User: The target is a Roadblock/LAMTOR2 domain-containing protein from the Asgard group.

Target sequence: MTSESFHDISTEISSGTLKVRIMELQNGLLILLSDSDEFRLGLSAVAMPGMEDRKNPTSTGIFTFDTNAMLIRTLSEQITTISGQSCMVISSVRNLNQLKLMEIMNVLKGILTA

Starting antibody Fv, numbered sequentially along each chain: VH: QVQLVQSGAEVKKPGSSVKVSCKASGYTLRGYVLHWVRQAPGQGLEWIGYILIPLGETEYNQKFKDKATITADESTNTAYMELSSLRSEDTAVYYCARYLIALAYWGQGTLVTVSS VL: DIQMTQSPSTLSASVGDRVTITCSASSSVNRLHWYQQKPGKAPKLLIYTVSNLQSGVPARFSGSGSGTEFTLTISSLQPDDFATYYCHQSNSLPLTFGQGTKVEVK

Predicted complex (target, then binder):
């Protein structure tokens, strides 16, 4: 067992099983998403809460070499908006699209807020 | 380590109010949902409501919406639940608990006894 | 509201027994959790999201089920396991708990 705890969740979305791993860090959340039995590096984004006069989170993408880079940034920003925490999202979900984004966000809302 | 430490037991008369505190350590309240759950003597668990900080959003079980008021003070890392117009049926142990996936961290509970 | 019903309400068992507690939901859930509570203590999370063992919980505890029917199993009951067990759904508000199952010494 690592010194950092993590929590694994499997749940169903319309395209199949979504796997989620969440690790709490001192300053935010690390969230891994997969549609297979293993987690892999993939489309990633980091988001931070808005500060001072800024109302929306800010984000940046990592491994954004396909057309869905904005989807992962949007997901990370919405998680940060709901939770009020910085987060990093690492996704190996194949064929990420707006429908999957909406379904994944609903899953994450239930994890974060019930 | 995450800990939730609640204020001590209270004995109250009908019609009065009480404010229970829940102080967090090992994490900051900001960024997590904190729930309140009660347990009447010899009974099961009942969800009262939650607060999400920093948004200040609250949700209440309809049964308690006119009974409980949940607040938080980020500067002291402390959440509060106030119960108003106390009746003998409000006698219970009241818990705070932090949500992530499930309620993994609970306060020790605060017994509120309402008697004349 | 999603009602959670546990069975049995009370269960008498001996150390070493295999114990099974069931939880039925009035509609389909997948955020189903199990807690242990001893007298005078706060509930303790055992299983989250049907089948995931919380850190520090002994491996003799396991959870299973889907849809509306769920089980908590203790493979070999230990003295520390005499307690009341609750299921809990977090799919929708209001959050609801089962009425509890008390596991007591035979």
């Amino acid at each position: 067992m690592t010194s950092e705890s993590f929590h694994d969740i499997s749940t169903e979305i319309s395209s199949g099983t979504l796997k989620v791993r969440i690790m709490e860090l001192q300053n935010g959340l690390l969230i891994l998403l997969s549609d297979s039995d293993e987690f892999r590096l993939g489309l990633s984004a980091v988001a931070m809460p808005g500060m001072e006069d800024r109302k929306n989170p800010t984000s940046t993408g990592i491994f954004t070499f396909d057309t869905n880079a904005m989807l992962i940034r949007t997901l990370s920003e919405q998680i940060t908006t709901i939770s009020g925490q910085s987060c990093m999202v690492i996704s190996s979900v194949r064929n990420l699209n707006q429908l999957k984004l909406m379904e994944i966000m609903n899953v994450l809302k239930g994890i974060l807020t019930a | 380590q995450v800990q939730l430490v609640q204020s001590g037991a209270e004995v109250k008369k009908p019609g009065s109010s009480v404010k229970v505190s829940c102080k967090a350590s090992g994490y900051t309240l900001r960024g997590y949902v904190l729930h309140w759950v009660r347990q009447a003597p010899g009974q099961g668990l009942e969800w009262i409501g939650y607060i999400l900080i920093p948004l200040g959003e609250t949700e209440y079980n309809q049964k308690f919406k006119d009974k409980a008021t949940i607040t938080a003070d980020e500067s002291t890392n402390t959440a509060y639940m106030e119960l108003s117009s106390l009746r003998s049926e409000d006698t219970a142990v009241y818990y705070c608990a932090r949500y992530l996936i499930a309620l993994a961290y609970w306060g020790q509970g605060t017994l509120v006894t309402v008697s004349s | 509201d999603i009602q959670m019903t546990q069975s049995p309400s009370t269960l008498s068992a001996s150390v070493g027994d295999r114990v099974t507690i069931t939880c039925s939901a009035s509609s389909s859930v997948n955020r189903l959790h199990w807690y242990q509570q001893k007298p005078g203590k706060a509930p303790k999370l055992l299983i989250y999201t049907v089948s995931n063992l919380q850190s520090g919980v002994p491996a003799r505890f396991s959870g299973s089920g889907s849809g509306t029917e769920f089980t908590l199993t203790i493979s070999s009951l230990q003295p520390d396991d005499f307690a009341t067990y609750y299921c809990h759904q977090s799919n929708s508000l209001p959050l609801t708990f089962g009425q509890g199952t008390k596991v007591e010494v035979k």

Advisor: All structures and binding outcomes here are computed, not measured.

User: The first trial is light-chain Leu93His, in CDR-L3. What happens?

Advisor: Predicted affinity is higher, and this becomes the running best. Leucine makes no steady contact, whereas histidine hydrogen-bonds to the backbone of target Ala114. A polar ring probably suits that exposed backbone better.

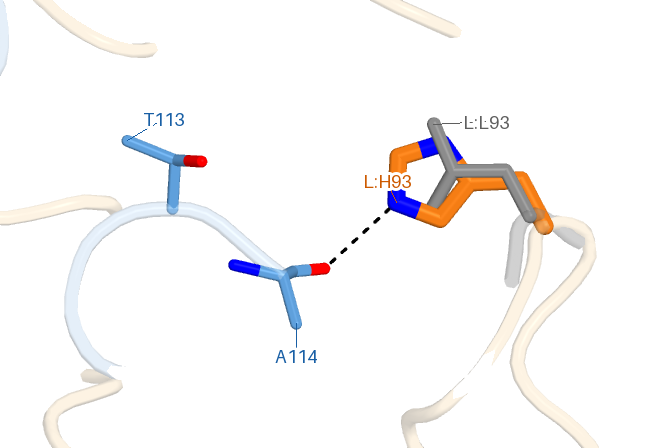
Light-chain Leu93His near target Thr113 and Ala114, with the old side chain gray, the new one orange and target residues blue. These views use one predicted model apiece and draw its polar contacts as dashes; the text goes by what most predictions agree on, which may be fewer bonds.

User: What about heavy-chain Leu52Asn with Ile101Val?

Advisor: The pair ranks higher and is carried forward. In CDR-H2, asparagine replaces a glancing contact with a hydrogen bond to target Ile82's backbone. In CDR-H3, the smaller valine loses some packing against target Ile111 but keeps the backbone hydrogen bond to it, and still rests against target His7 and Ile9. Either mutation could account for the gain.

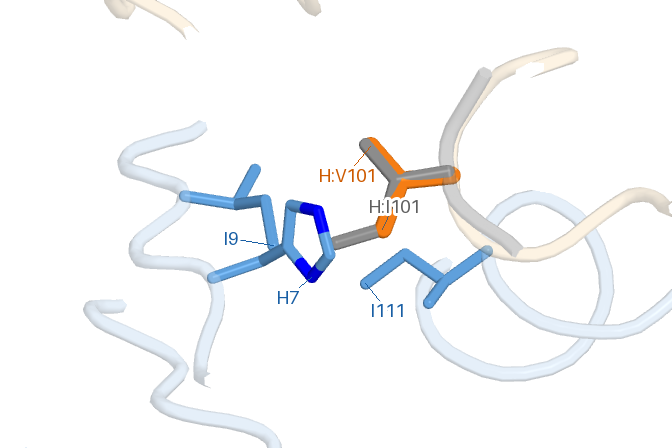
Heavy-chain Ile101Val with target His7, Ile9 and Ile111.

User: And heavy-chain Tyr50Glu with Leu100Ile?

Advisor: Predicted affinity is lower, so the running best stands. Tyrosine only brushes target Ala114, and glutamate finds no partner. Isoleucine, which branches closer to the backbone, keeps leucine's contact with target Glu24 but not Leu112. Heavy-chain Tyr32 also loses target Glu24 and Gln85, suggesting a wider disturbance.

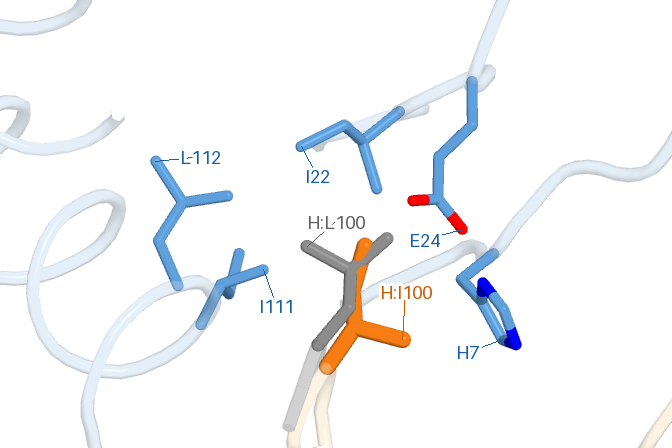
Heavy-chain Leu100Ile with target Glu24, Ile111 and Leu112.

User: How does heavy-chain Tyr99Trp with light-chain Thr49Asp do?

Advisor: It ranks about the same and is not kept. Like tyrosine, tryptophan lies along target Leu112 to Ala114 and hydrogen-bonds to Gly110's backbone, and it adds a bond to Ile111's. Aspartate touches target Ile9 as threonine does. Packing lost nearby may offset any gain.

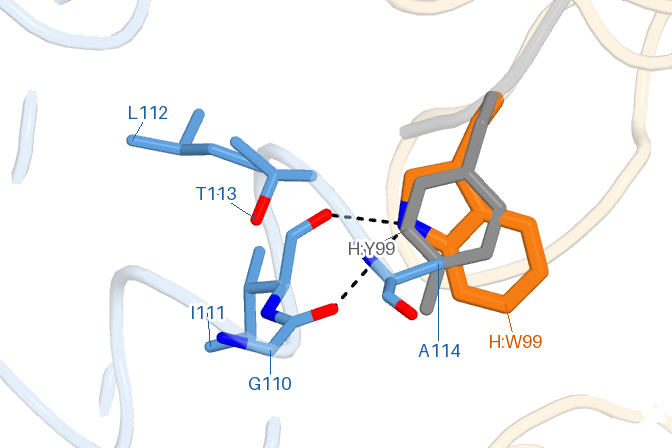
Heavy-chain Tyr99Trp along target Gly110 to Ala114.

User: Next is heavy-chain Asn52Arg with light-chain Ser90Arg.

Advisor: Predicted affinity is far lower, and both are dropped. Heavy-chain Arg52 retains the bond to target Ile82, and light-chain Arg90 reaches target Thr113's backbone, where serine only grazes Ala114. However, heavy-chain Pro54, Leu55 and Tyr99 each lose some packing. The long, charged side chains may crowd the interface.

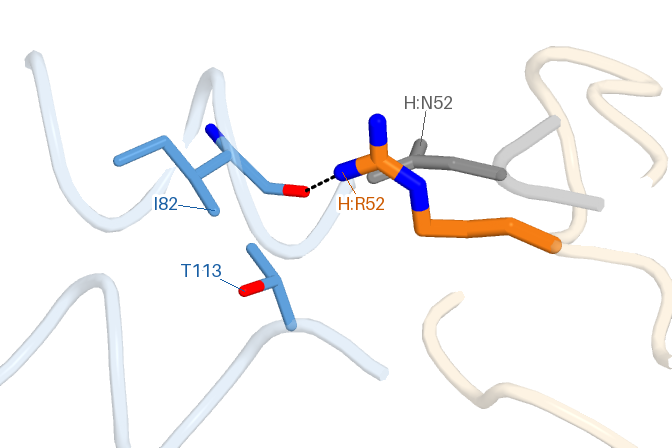
Heavy-chain Asn52Arg with target Ile82 and Thr113.

User: What does heavy-chain Thr28Ile do in CDR-H1?

Advisor: Predicted affinity is essentially unchanged, so threonine stays. Neither residue steadily touches the target, leaving the greasier side chain nothing there to bury against.

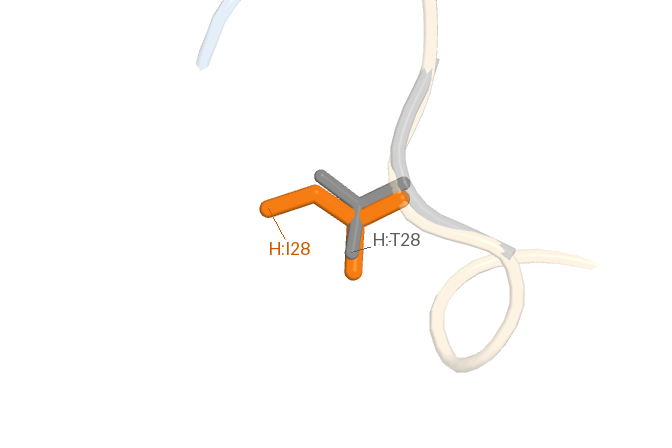
Heavy-chain Thr28Ile, with no target residue close enough to draw.

User: And light-chain Asn52Tyr, in CDR-L2?

Advisor: It ranks level with the running best and is set aside. Asparagine sits lightly against target Asp8, while tyrosine covers Asp8 and Ile9 and hydrogen-bonds to Ser10's backbone. The contacts don't explain why this brings no gain.

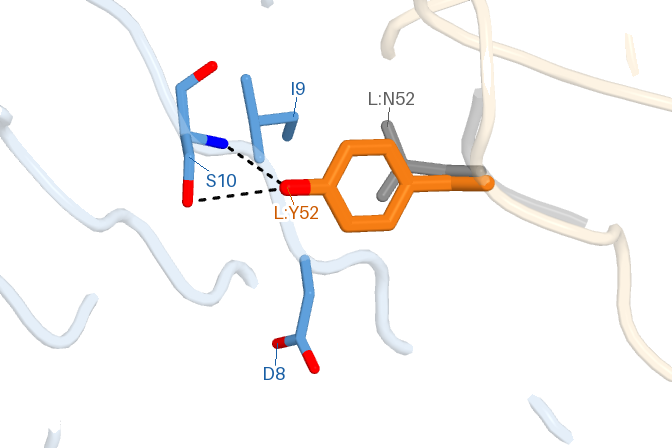
Light-chain Asn52Tyr with target Asp8, Ile9 and Ser10.

User: What about heavy-chain Gly31His with Val33Ala, both in CDR-H1?

Advisor: This ranks higher and becomes the running best. Histidine keeps glycine's backbone bond to target Gln85, adds a bond to Gly84's backbone and nestles against both loop residues. Alanine still touches target Thr113, which heavy-chain His35, Tyr50 and Asn52 now reach too. Trimming valine may let them approach, though neither mutation is tested alone.

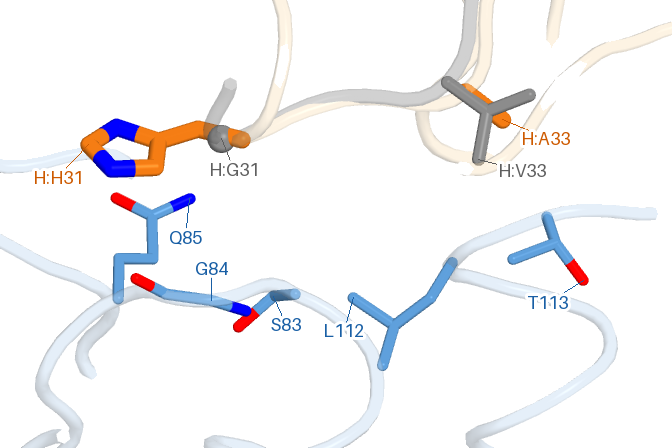
Heavy-chain Gly31His and Val33Ala with target Gly84, Gln85 and Thr113.

User: How about heavy-chain Arg30Phe with Leu100Pro?

Advisor: The design ranks far lower and is discarded. Phenylalanine, like arginine, only skims target Ser83 and Gly84. Proline gives up leucine's packing against target Glu24, Ile111 and Leu112, and heavy-chain His31 loses its hydrogen bonds. Proline is the likelier cause, being short and restricting the CDR-H3 backbone.

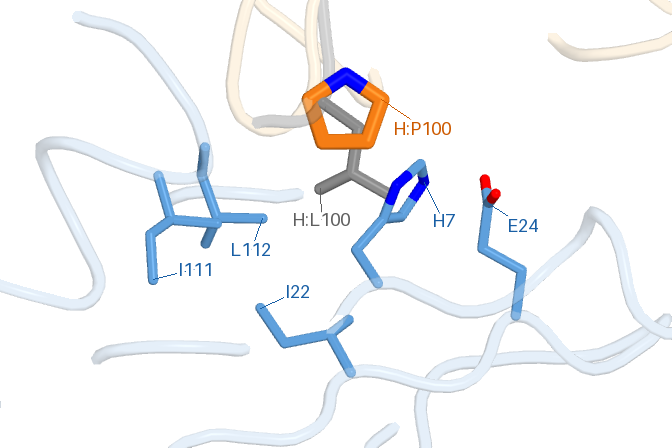
Heavy-chain Leu100Pro with target His7, Glu24, Ile111 and Leu112.

User: Now heavy-chain Tyr99Phe with light-chain His93Leu?

Advisor: Predicted affinity holds steady, and the running best stays. Phenylalanine covers target Ile111 to Ala114 just as tyrosine does, so the hydroxyl seems dispensable. Leucine forfeits histidine's bond to target Ala114. Despite the earlier gain, that bond may matter less now, or phenylalanine may compensate.

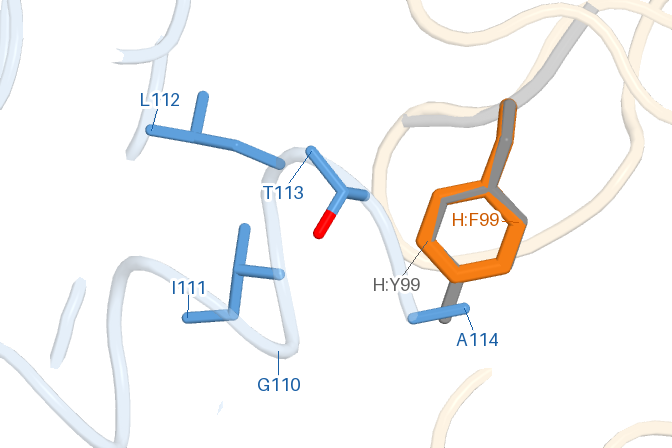
Heavy-chain Tyr99Phe along target Gly110 to Ala114.

User: And heavy-chain Tyr32Phe with Leu100Phe?

Advisor: The ranking hardly moves, so neither is kept. Without a hydroxyl, heavy-chain Phe32 cannot hydrogen-bond to target Glu24, but it still touches it and reaches Leu29. Heavy-chain Phe100 keeps target Leu112 and trades Glu24 and Ile111 for His7, Ile22 and Leu29. New hydrophobic contact may balance the losses.

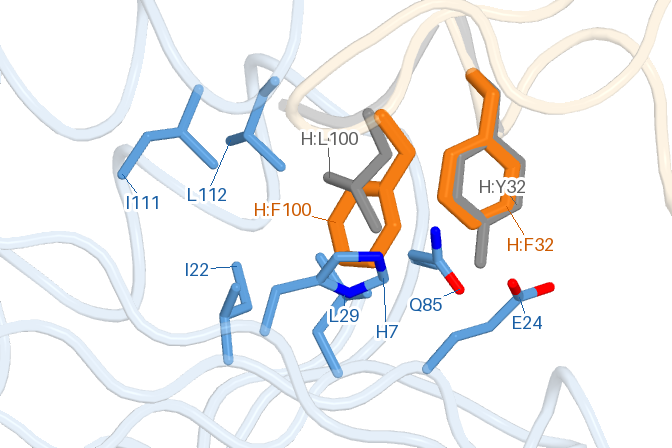
Heavy-chain Tyr32Phe and Leu100Phe with target Ile22, Glu24, Leu29 and Leu112.

User: What comes of heavy-chain Tyr99Ser with light-chain Asn52Arg?

Advisor: Predicted affinity is much lower, and the pair is dropped. Of the target stretch that tyrosine covers, serine touches only Ala114, and light-chain His93 loses its hold there. Arginine swaps a backbone hydrogen bond for a salt bridge with target Asp8. Since tryptophan and phenylalanine are tolerated at heavy-chain 99, the missing ring is the probable cause.

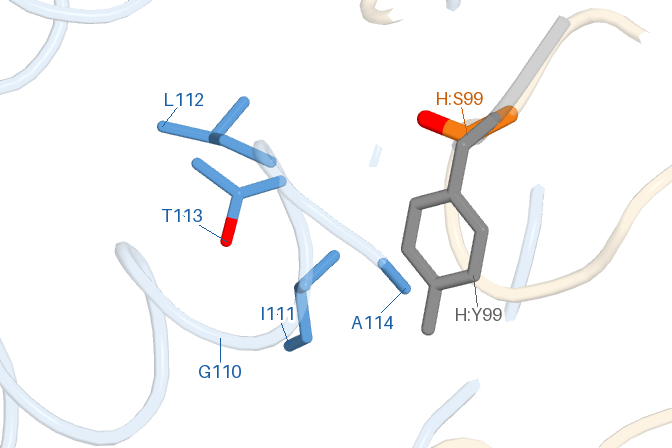
Heavy-chain Tyr99Ser beside target Gly110 to Ala114.

User: Next, heavy-chain Arg30Tyr with Arg98Tyr.

Advisor: This ranks far lower and is not adopted. Neither tyrosine makes steady contact. Heavy-chain Arg30 only grazes the target anyway, but Arg98, in CDR-H3, forms a salt bridge with target Glu24 that uncharged tyrosine cannot replace. That loss plausibly matters most, though contacts with target Gln85 and Thr113 also slip.

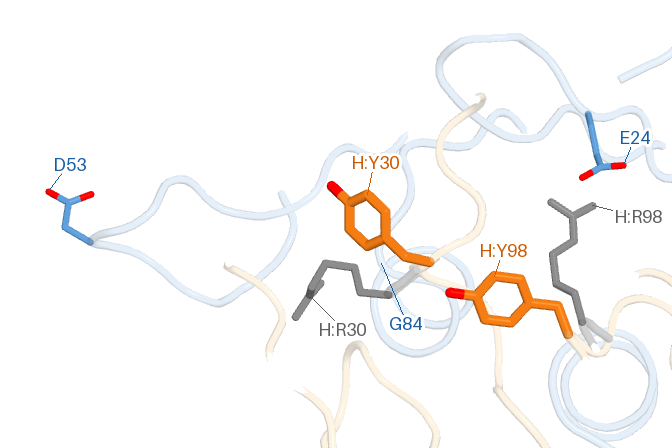
Heavy-chain Arg30Tyr and Arg98Tyr with target Glu24, Asp53 and Gly84.

User: What about heavy-chain Leu55Asp, in CDR-H2?

Advisor: There is little change in predicted affinity, and leucine stays. Leucine leans on target Thr81 and Ile82, while aspartate only brushes them and Lys109. That packing may contribute little, or the nearby positive charge may compensate.

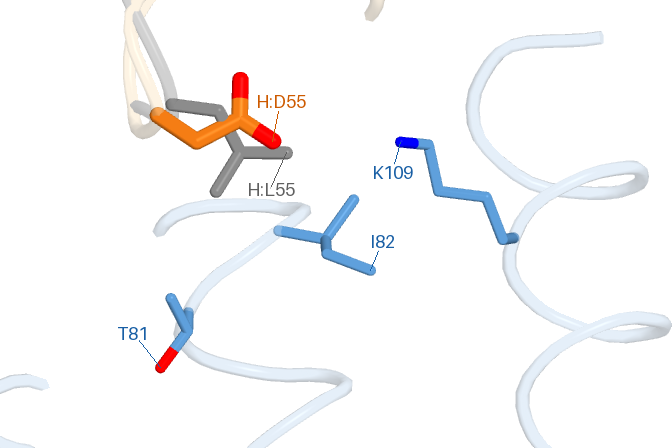
Heavy-chain Leu55Asp with target Thr81, Ile82 and Lys109.

User: And heavy-chain Asn52Asp?

Advisor: It ranks about the same, leaving the running best in place. Aspartate keeps the contact with target Thr113 but, lacking asparagine's amide donor, loses the bond to Ile82's backbone. Compact shape may matter more here than that bond.

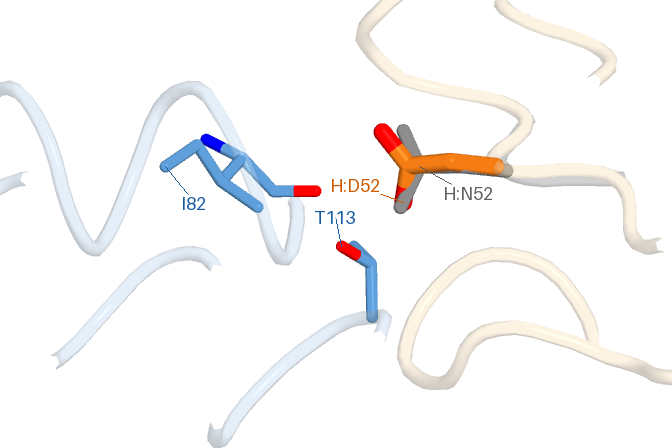
Heavy-chain Asn52Asp with target Ile82 and Thr113.

User: How does heavy-chain Arg30Gln with Arg98Tyr fare?

Advisor: Predicted affinity is far lower, so both are rejected. Glutamine just skims target Ser83, the salt bridge to target Glu24 disappears again, and heavy-chain His31 loses its bonds to target Gly84 and Gln85. Arg98Tyr is common to this drop and the earlier one, which strengthens the case against it.

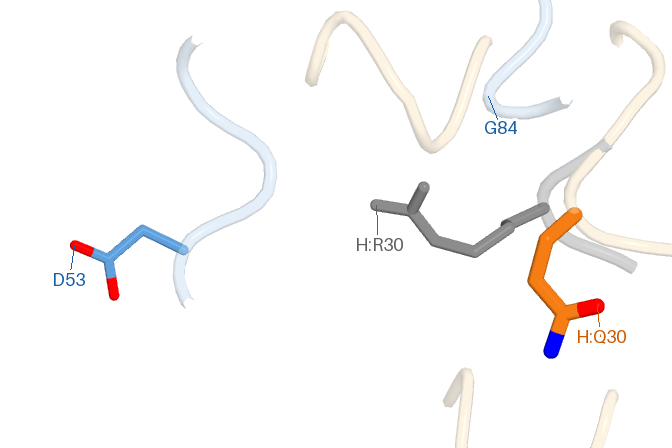
Heavy-chain Arg30Gln with target Asp53 and Gly84.

User: What about heavy-chain Arg30Tyr with light-chain Ser90Ala?

Advisor: The pair ranks level and is not carried forward. Tyrosine now settles against target Arg54 and Gly84, while alanine gives up serine's faint contact with target Ala114. Arg30Tyr is thus tolerated with heavy-chain Arg98 intact, again pointing to the lost salt bridge in the earlier drops.

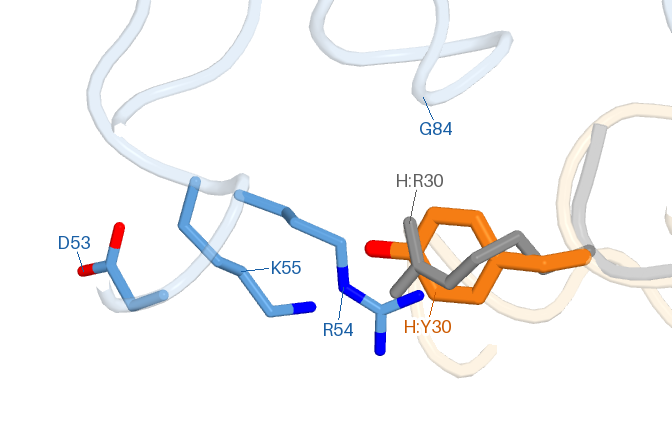
Heavy-chain Arg30Tyr with target Arg54 and Gly84.

User: And light-chain Tyr48Ser, in the framework?

Advisor: Predicted affinity is about the same, and tyrosine stays. Serine loses both the ring's contact with target His7 and the hydrogen bond to Asp8's backbone, so these appear to contribute little.

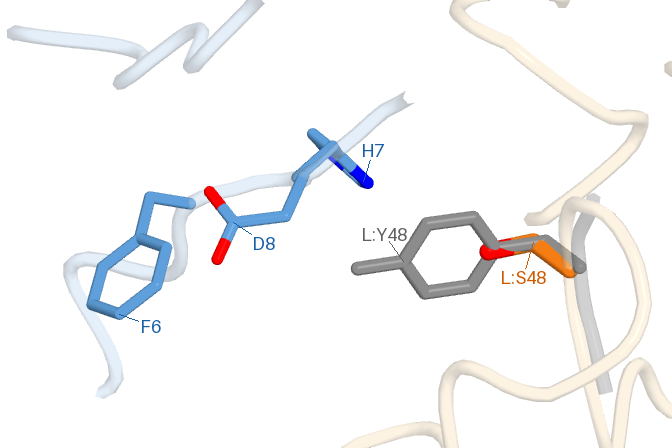
Light-chain Tyr48Ser with target Phe6, His7 and Asp8.

User: Which design is best overall, and what does this target want?

Advisor: The best carries light-chain Leu93His and heavy-chain Gly31His, Val33Ala, Leu52Asn and Ile101Val. It ranks far higher than the start, and its interface is predicted with confidence.

Its sequence: VH: QVQLVQSGAEVKKPGSSVKVSCKASGYTLRHYALHWVRQAPGQGLEWIGYINIPLGETEYNQKFKDKATITADESTNTAYMELSSLRSEDTAVYYCARYLVALAYWGQGTLVTVSS VL: DIQMTQSPSTLSASVGDRVTITCSASSSVNRLHWYQQKPGKAPKLLIYTVSNLQSGVPARFSGSGSGTEFTLTISSLQPDDFATYYCHQSNSHPLTFGQGTKVEVK

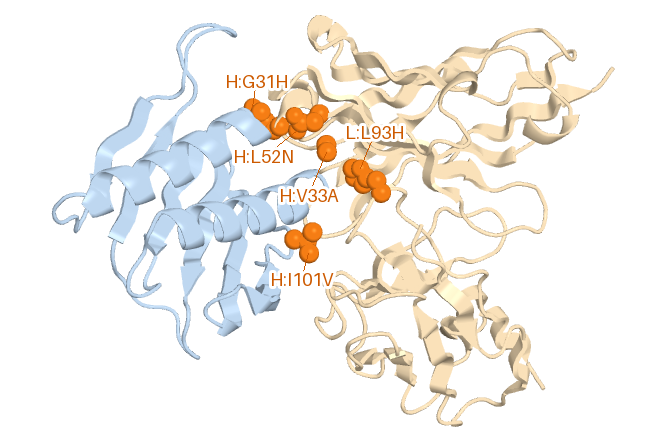
The final complex, with the target pale blue, the binder pale orange and side chains that differ from the start as orange spheres.

The predictions favor an interface centered on CDR-H3: arginine at heavy-chain 98 to pair with target Glu24, an aromatic ring at 99 along target Ile111 to Ala114, and leucine or phenylalanine at 100 against target Leu112. Valine at heavy-chain 101 keeps the backbone bond to target Ile111.

Around that core, they favor histidine at heavy-chain 31 against target Gly84 and Gln85, and compact residues at heavy-chain 33 and 52 beside target Thr113. Histidine at light-chain 93 suits target Ala114, though it may not be essential. Heavy-chain 28 and 55 and light-chain 48 look permissive.

They argue against removing the charge at heavy-chain 98, shrinking 99 to serine, placing proline at 100, or putting arginines at both heavy-chain 52 and light-chain 90. Glutamate at heavy-chain 50 with isoleucine at 100 is also disfavored. All these warnings come from paired mutations, so blame on any single residue remains an inference.